# A helical minibinder on an Actinophytocola PE domain-containing protein

The binder covers a long, mostly helical face of a PE domain-containing protein from Actinophytocola. Aliphatic and aromatic side chains run along this surface, bordered by acidic residues and loops. The 93-residue minibinder lays two helices against it.

Target sequence: MGAPGSGREPDYALEPRALENGIGWFLDPVIEGLRGIDGLYAAARDEVVAAHASERPGWFGGEGTGEVRAASSSFLNEVAWQLQLLAGDQSELLASLRDYRSVLIGHIAWARETDGRAAERFRAIERDLDERGR

Starting binder: NILEKLEKELKRLKIIVERQLALIESLKESATSTLEVLEDEEDDGDDDSDDSKKAIKKVLKLLDIDETHLVKIYKQVLIRIELLEEEEEEEED

Co-folded model of the target and the binder:
Amino acid sequence: MGAPGSGREPDYALEPRALENGIGWFLDPVIEGLRGIDGLYAAARDEVVAAHASERPGWFGGEGTGEVRAASSSFLNEVAWQLQLLAGDQSELLASLRDYRSVLIGHIAWARETDGRAAERFRAIERDLDERGR
Amino acid sequence: NILEKLEKELKRLKIIVERQLALIESLKESATSTLEVLEDEEDDGDDDSDDSKKAIKKVLKLLDIDETHLVKIYKQVLIRIELLEEEEEEEED
Repeated sequence: MGAPGSGREPDYALEPRALENGIGWFLDPVIEGLRGIDGLYAAARDEVVAAHASERPGWFGGEGTGEVRAASSSFLNEVAWQLQLLAGDQSELLASLRDYRSVLIGHIAWARETDGRAAERFRAIERDLDERGR
Repeated sequence: NILEKLEKELKRLKIIVERQLALIESLKESATSTLEVLEDEEDDGDDDSDDSKKAIKKVLKLLDIDETHLVKIYKQVLIRIELLEEEEEEEED
């Protein structure tokens, strides 16, 4: 919508109700979902580590199967390490989402406090005028 | 300045999500290839292979779940960055 004026109106991204809706409908559900995924990364890594630790290096003359076991063992080692990297990245993402949330909440609080002060000053002026009109 | 703070956090989020999506795709490719090798090499009842396949399948399921969340985050971050950049262009005029 490239109409004149419509491109110049949006401080909707900063309007307190719109920001609250963004927190409630998008940001908080995403944060909670990522917290659940952190647990899944830990559980998956534990299971990979356990599978790697339970592998046997061909104790029953499995030399003919050594290439499959070696490939599986090398991959499980790599996966455990990469899951740790991804878990760290998930922790960084979660922290960054919380920082963004904190900025939004601070702005909402500031905007509402400013509006409330203006409204209270108008009420005080109205009361004073009413008393004089007596 | 609130616009600068919001843009900074959104751009940081964009970088993190792009990096994670790239890592996930790389790991999905490696895990899928390894699983195919293990399934092709499967000879009735190899217990060590079963544990490894189970672990890899669990990793693939996790990566799909996380990727779905990350794509949703990525789209929303891009939209919000575009909105803030439009707001800054208007202020510079």

All structures and outcomes here are computational predictions, not measurements. Each trial makes a substitution in the reference, the best design so far. Substituted residues are the binder's, and the partners they touch are the target's.

## Around target Ser72, Leu93 and Tyr100

Trial 1 is S52A, in helix 2, where Ser52 hydrogen-bonds to Glu55 and Ser72. The variant is predicted to gain a great deal of affinity and becomes the reference. Ala52 gives up those bonds and only grazes Ala51 and Leu76, while binder Gln20 gains contact with Leu86, including a hydrogen bond to its backbone. A small, helix-favoring residue may let the binder settle better than the hydroxyl does.

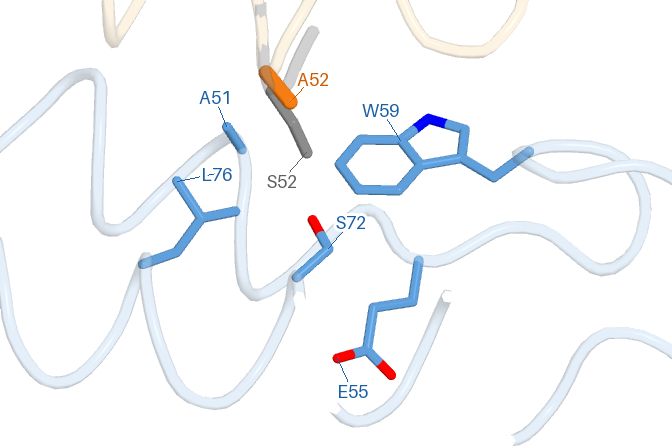
S52A near target Glu55, Ser72 and Leu76, with the old side chain gray, the new one orange and target residues blue. In every panel, a dashed line is a polar contact in that particular model; some don't hold up in repeat predictions, and the text doesn't count them.

Trial 2, L10F, replaces a helix 1 leucine that rests against Tyr100. Predicted affinity decreases sharply from the reference. No reliable bound arrangement emerges, so the cause is uncertain, but a rigid ring may not fit here.

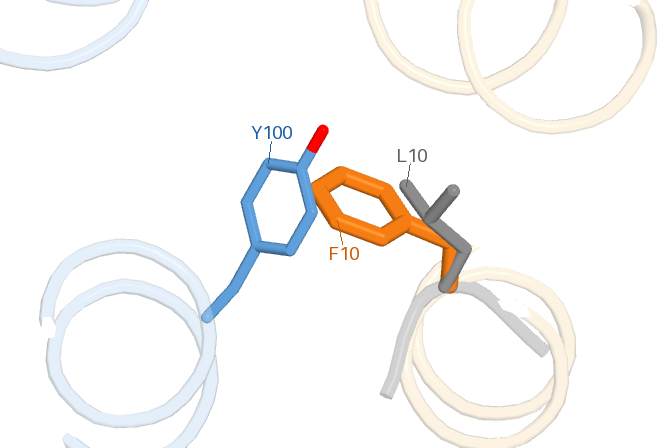
L10F beside target Tyr100, with the variant laid onto the earlier design's pose.

Trial 3 makes I16L, also in helix 1, where isoleucine touches Glu92 and Leu93. The binder is expected to bind about as strongly, and the reference keeps Ile16. Leucine meets the same partners, suggesting that either isomer supplies the nonpolar surface needed.

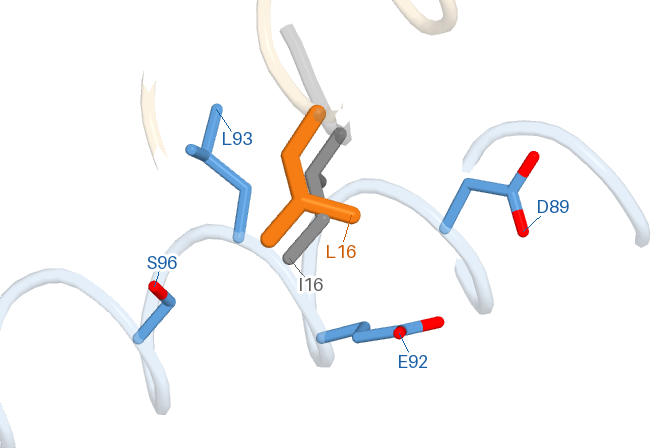
I16L among target Asp89, Glu92, Leu93 and Ser96.

## Around target Tyr41 and Tyr100

Trial 4 is D66N. Asp66, in helix 2, lies against Ile37 and Tyr41 and hydrogen-bonds to Tyr41 and Gln90. In silico, affinity falls far below the reference, and the complex cannot be modelled with confidence. Asparagine is nearly the same size, so the likely loss is chemical: a carboxylate accepts hydrogen bonds at both oxygens, whereas an amide turns one into a donor group.

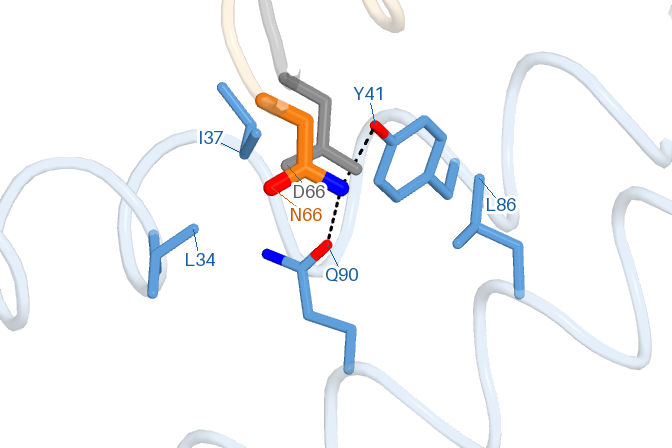
D66N with target Ile37, Tyr41 and Gln90.

Trial 5, L62M, changes the residue one turn earlier, which contacts Leu40 and Tyr41. The prediction is a much worse binder. Methionine keeps both partners, though binder Val17 loses Leu93 and binder Lys58 loses Ala44. The local contacts do not explain the drop; leucine's branched, less flexible shape may simply fit better.

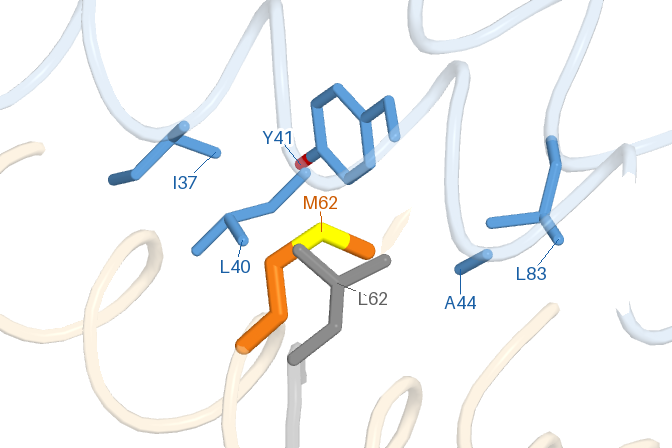
L62M beside target Ile37, Leu40 and Tyr41.

Trial 6 returns to Leu10 and its contact with Tyr100, this time with L10Y. The variant is predicted to lose much of its affinity. As with phenylalanine, its placement on the target is unresolved, consistent with a site that has little room for a ring.

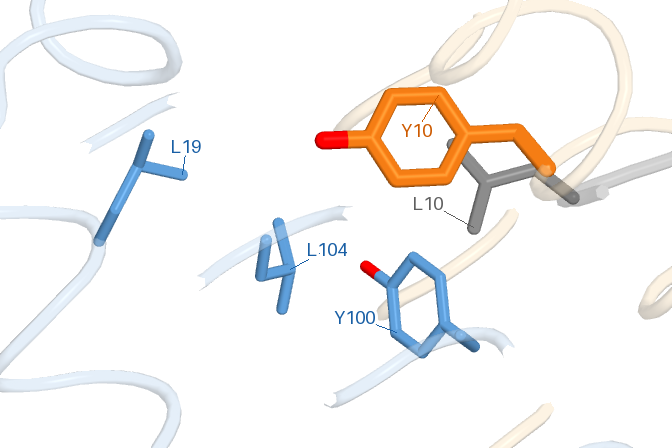
L10Y near target Leu19, Tyr100 and Leu104.

## The target's N-terminal region

Trial 7 is E87K, late in helix 2, where Glu87 touches Asp11 despite their like charges. Modelled affinity decreases relative to the reference. Lysine only brushes Asp11 and Leu14, forming no salt bridge, and binder Gln20 loses its hydrogen bond to Leu86. An opposite charge apparently offers little when it does not engage its partner.

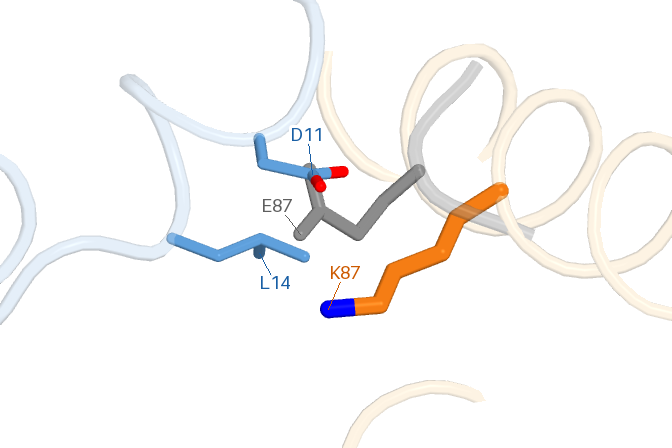
E87K near target Asp11 and Leu14.

Trial 8, R80M, replaces a helix 2 arginine lying against Phe26. With this substitution the binder is expected to bind far less strongly. Methionine contacts Leu19 instead, and binder Leu3 and Val17 lose Leu14 and Leu93. Arginine's long side chain against the aromatic ring may help hold this end of the binder in place.

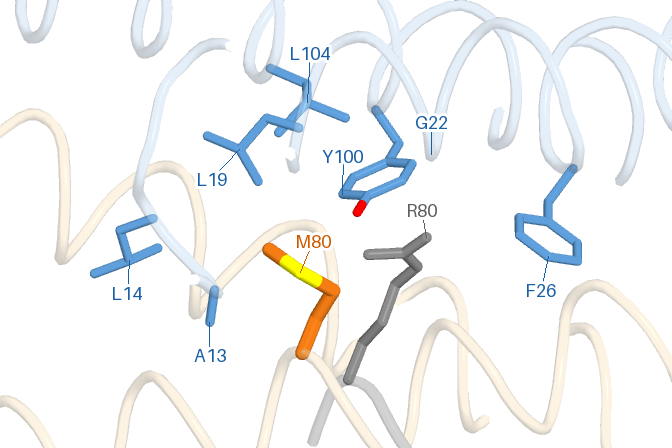
R80M among target Leu14, Leu19, Phe26 and Tyr100.

Trial 9 makes E87A, again changing the glutamate next to Asp11. Computed affinity declines steeply against the reference. Alanine has no lasting contact with the target. Since neither reversing nor removing the charge helps, glutamate's contact may be worth more than the repulsion costs, with lysine preserving a little of that reach.

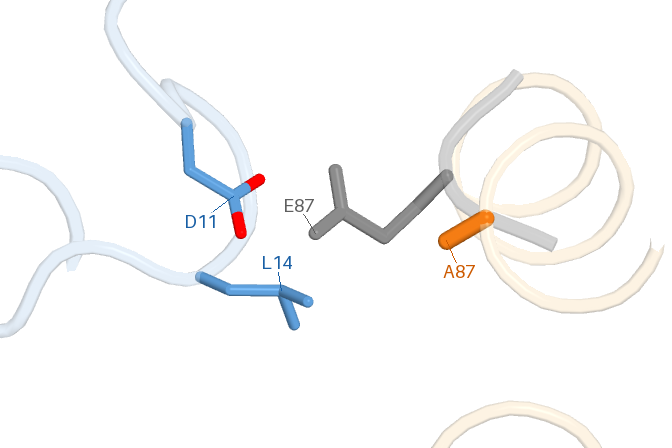
E87A with target Asp11 and Leu14.

## Along the target's helices

Trial 10 is L27E, in helix 1, where leucine lies against Gln82. The result is a much worse predicted binder. Glutamate touches Gln82 and Leu86 but gains no hydrogen bond or salt bridge. Placing a charge near Val79, Leu83 and Leu86 probably costs hydration without repaying it.

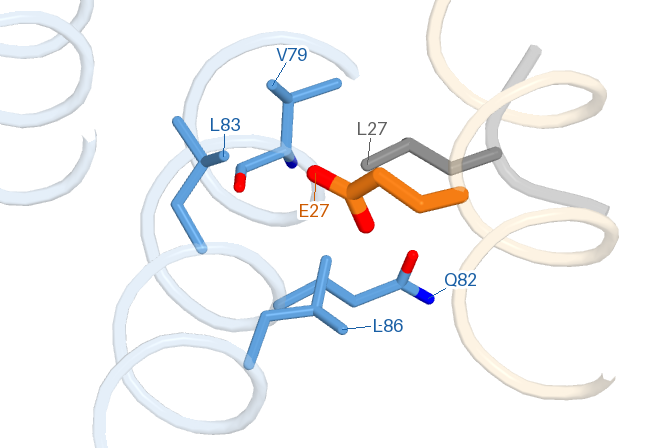
L27E among target Val79, Gln82, Leu83 and Leu86.

Trial 11, E9I, changes a helix 1 glutamate that touches Tyr100 and sits near the like-charged Asp99. The variant is predicted to lose affinity heavily, and no dependable complex is obtained. The contacts leave the cause open, though a β-branched hydrophobe may suit this polar edge of the helix poorly.

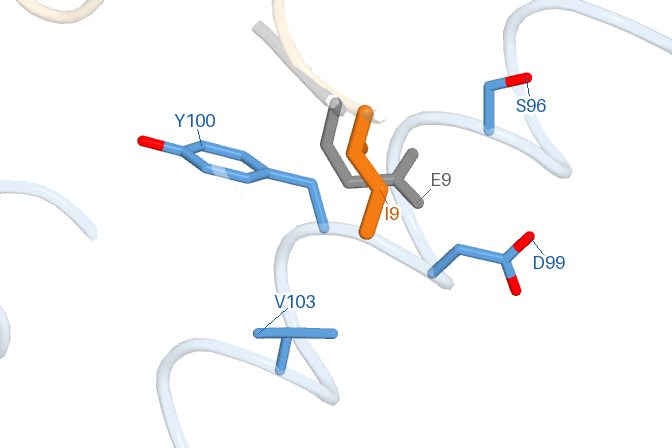
E9I near target Ser96, Asp99, Tyr100 and Val103.

Trial 12 makes V59Q, in helix 2, where valine meets Val79 and Leu83. Predicted affinity decreases greatly from the reference. The variant finds no convincing position on the target, plausibly because a longer, polar side chain is forced into a compact hydrophobic site.

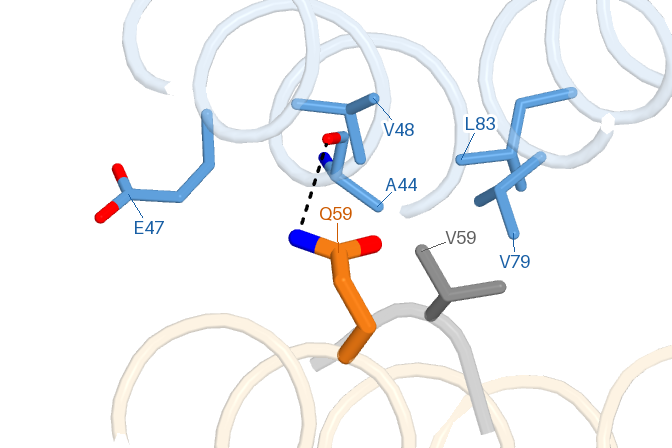
V59Q among target Ala44, Val48, Val79 and Leu83.

Trial 13 is H69I. His69, in helix 2, contacts Val30, Gly33, Leu34 and Ile37 and hydrogen-bonds to the Val30 backbone. The binder is expected to bind more strongly, and this design, which retains S52A, becomes the reference. Isoleucine keeps the same neighbors without the hydrogen bond, and binder Ile73 gains Leu97. An aliphatic side chain probably matches this nonpolar patch better than an imidazole.

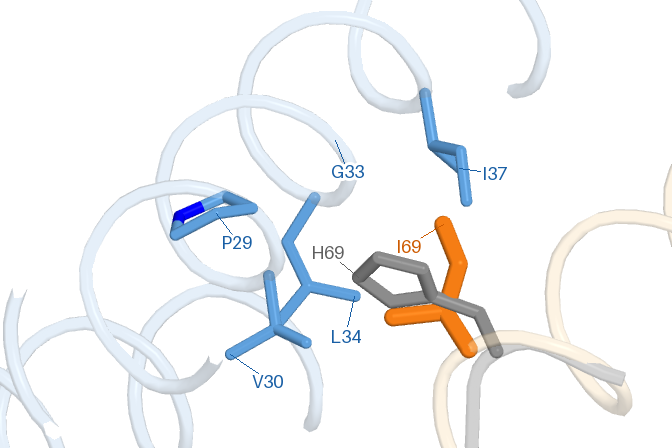
H69I against target Val30, Gly33, Leu34 and Ile37.

Trial 14, L38F, alters a helix 1 leucine touching Ser72. In silico, affinity is on par with the reference, and Leu38 stays. Phenylalanine also meets only Ser72, so the ring seems to have room but no new surface to cover.

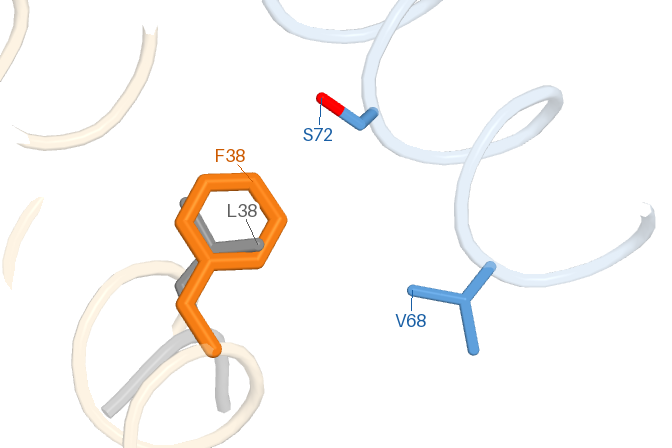
L38F near target Val68 and Ser72.

Trial 15 is E41Q, a turn further on, where Glu41 contacts Val68. No real change in binding is predicted, and the substitution is not kept. Glutamine turns to Trp59 and hydrogen-bonds to its backbone. Binder Thr34 and Val37 gain Phe60 while binder Leu27, Ser30 and Ala31 lose Phe75, so gains and losses may cancel.

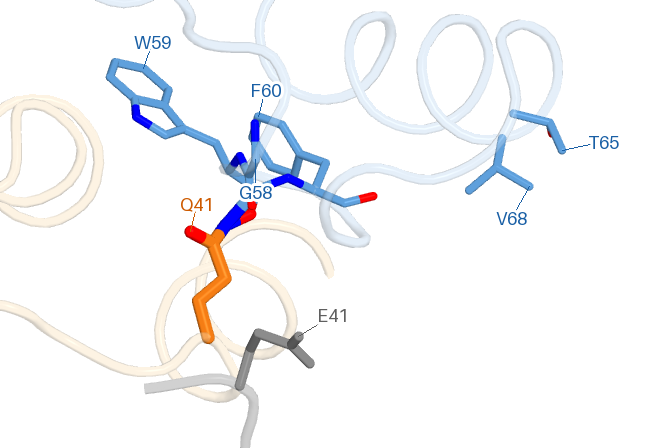
E41Q near target Trp59, Phe60 and Val68.

Trial 16 makes L10M at the leucine facing Tyr100. The variant is predicted to lose affinity by a wide margin. Methionine still touches Tyr100, so the contacts alone give no explanation. Together with the aromatic variants, it suggests that leucine's particular shape matters, beyond being hydrophobic.

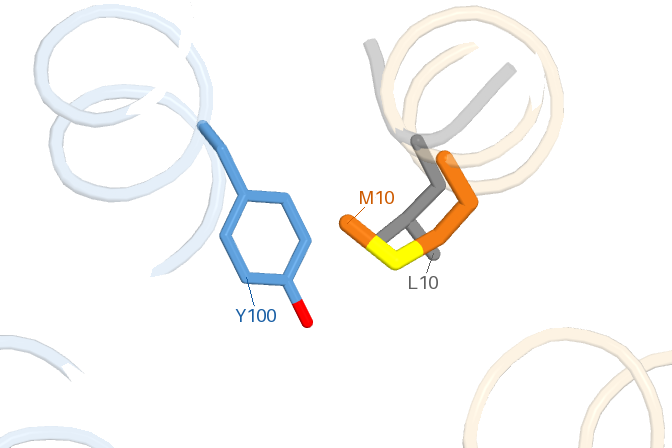
L10M beside target Tyr100.

Trial 17, K72R, changes a helix 2 lysine resting on Val30. Modelled affinity is maintained, and the reference keeps Lys72. Arginine retains Val30 and adds a hydrogen bond to the Trp25 backbone, which may be too exposed to water to add much.

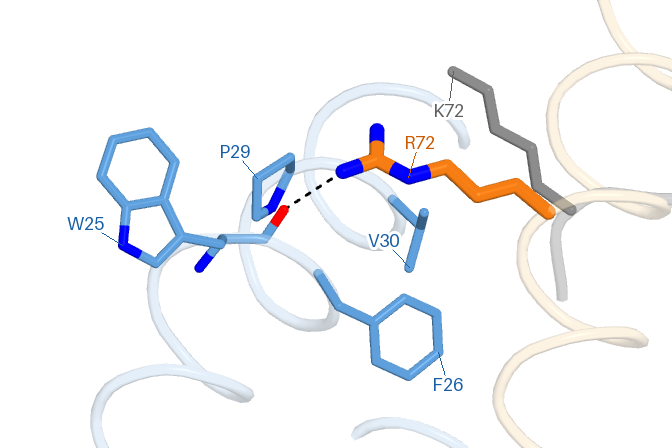
K72R near target Trp25, Phe26 and Val30.

Trial 18 is S30M, in helix 1, where serine touches Phe75. The binder is expected to bind about as strongly as the reference, which stands. Methionine reaches Glu78 and Val79 instead, and binder Leu27 and Ala31 also lose Phe75. The larger side chain appears to trade contacts without a net gain.

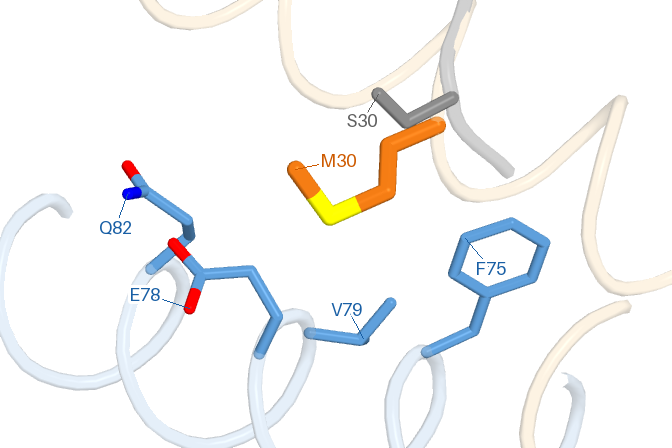
S30M among target Phe75, Glu78, Val79 and Gln82.

## What the target asks of a binder

The best design is S52A+H69I, with a confidently modelled interface and much stronger predicted binding than the start.

Final binder: NILEKLEKELKRLKIIVERQLALIESLKESATSTLEVLEDEEDDGDDDSDDAKKAIKKVLKLLDIDETILVKIYKQVLIRIELLEEEEEEEED

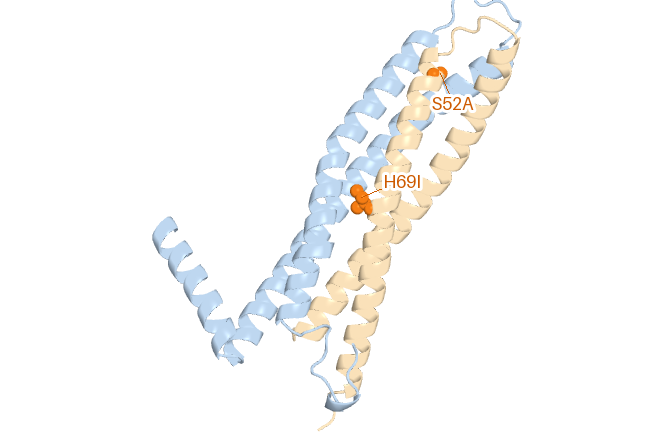
The final complex, with the target pale blue, the binder pale orange and the side chains that differ from the start as orange spheres.

The predictions favor well-fitted aliphatic side chains along the target's hydrophobic face. In binder helix 1, that means Leu10 against target Tyr100, and Leu27 against target Phe75, Val79 and Gln82. In helix 2, it means Val59 on target Leu83, Leu62 on target Leu40 and Tyr41, and Ile69 on the target patch from Val30 to Ile37. Binder position 52 does better with alanine than serine.

Some charged binder residues are also favored: Asp66, bonded to target Tyr41 and Gln90; Arg80, by target Phe26; and Glu9 and Glu87, despite their acidic neighbors. Binder positions 16, 30, 38, 41 and 72 tolerate the alternatives tried, without predicted benefit.

The predictions argue against rings at binder position 10, methionine in place of Leu10 or Leu62, polar side chains at 27 or 59, and an amide at 66. They also caution against removing a charge merely because a like charge lies nearby.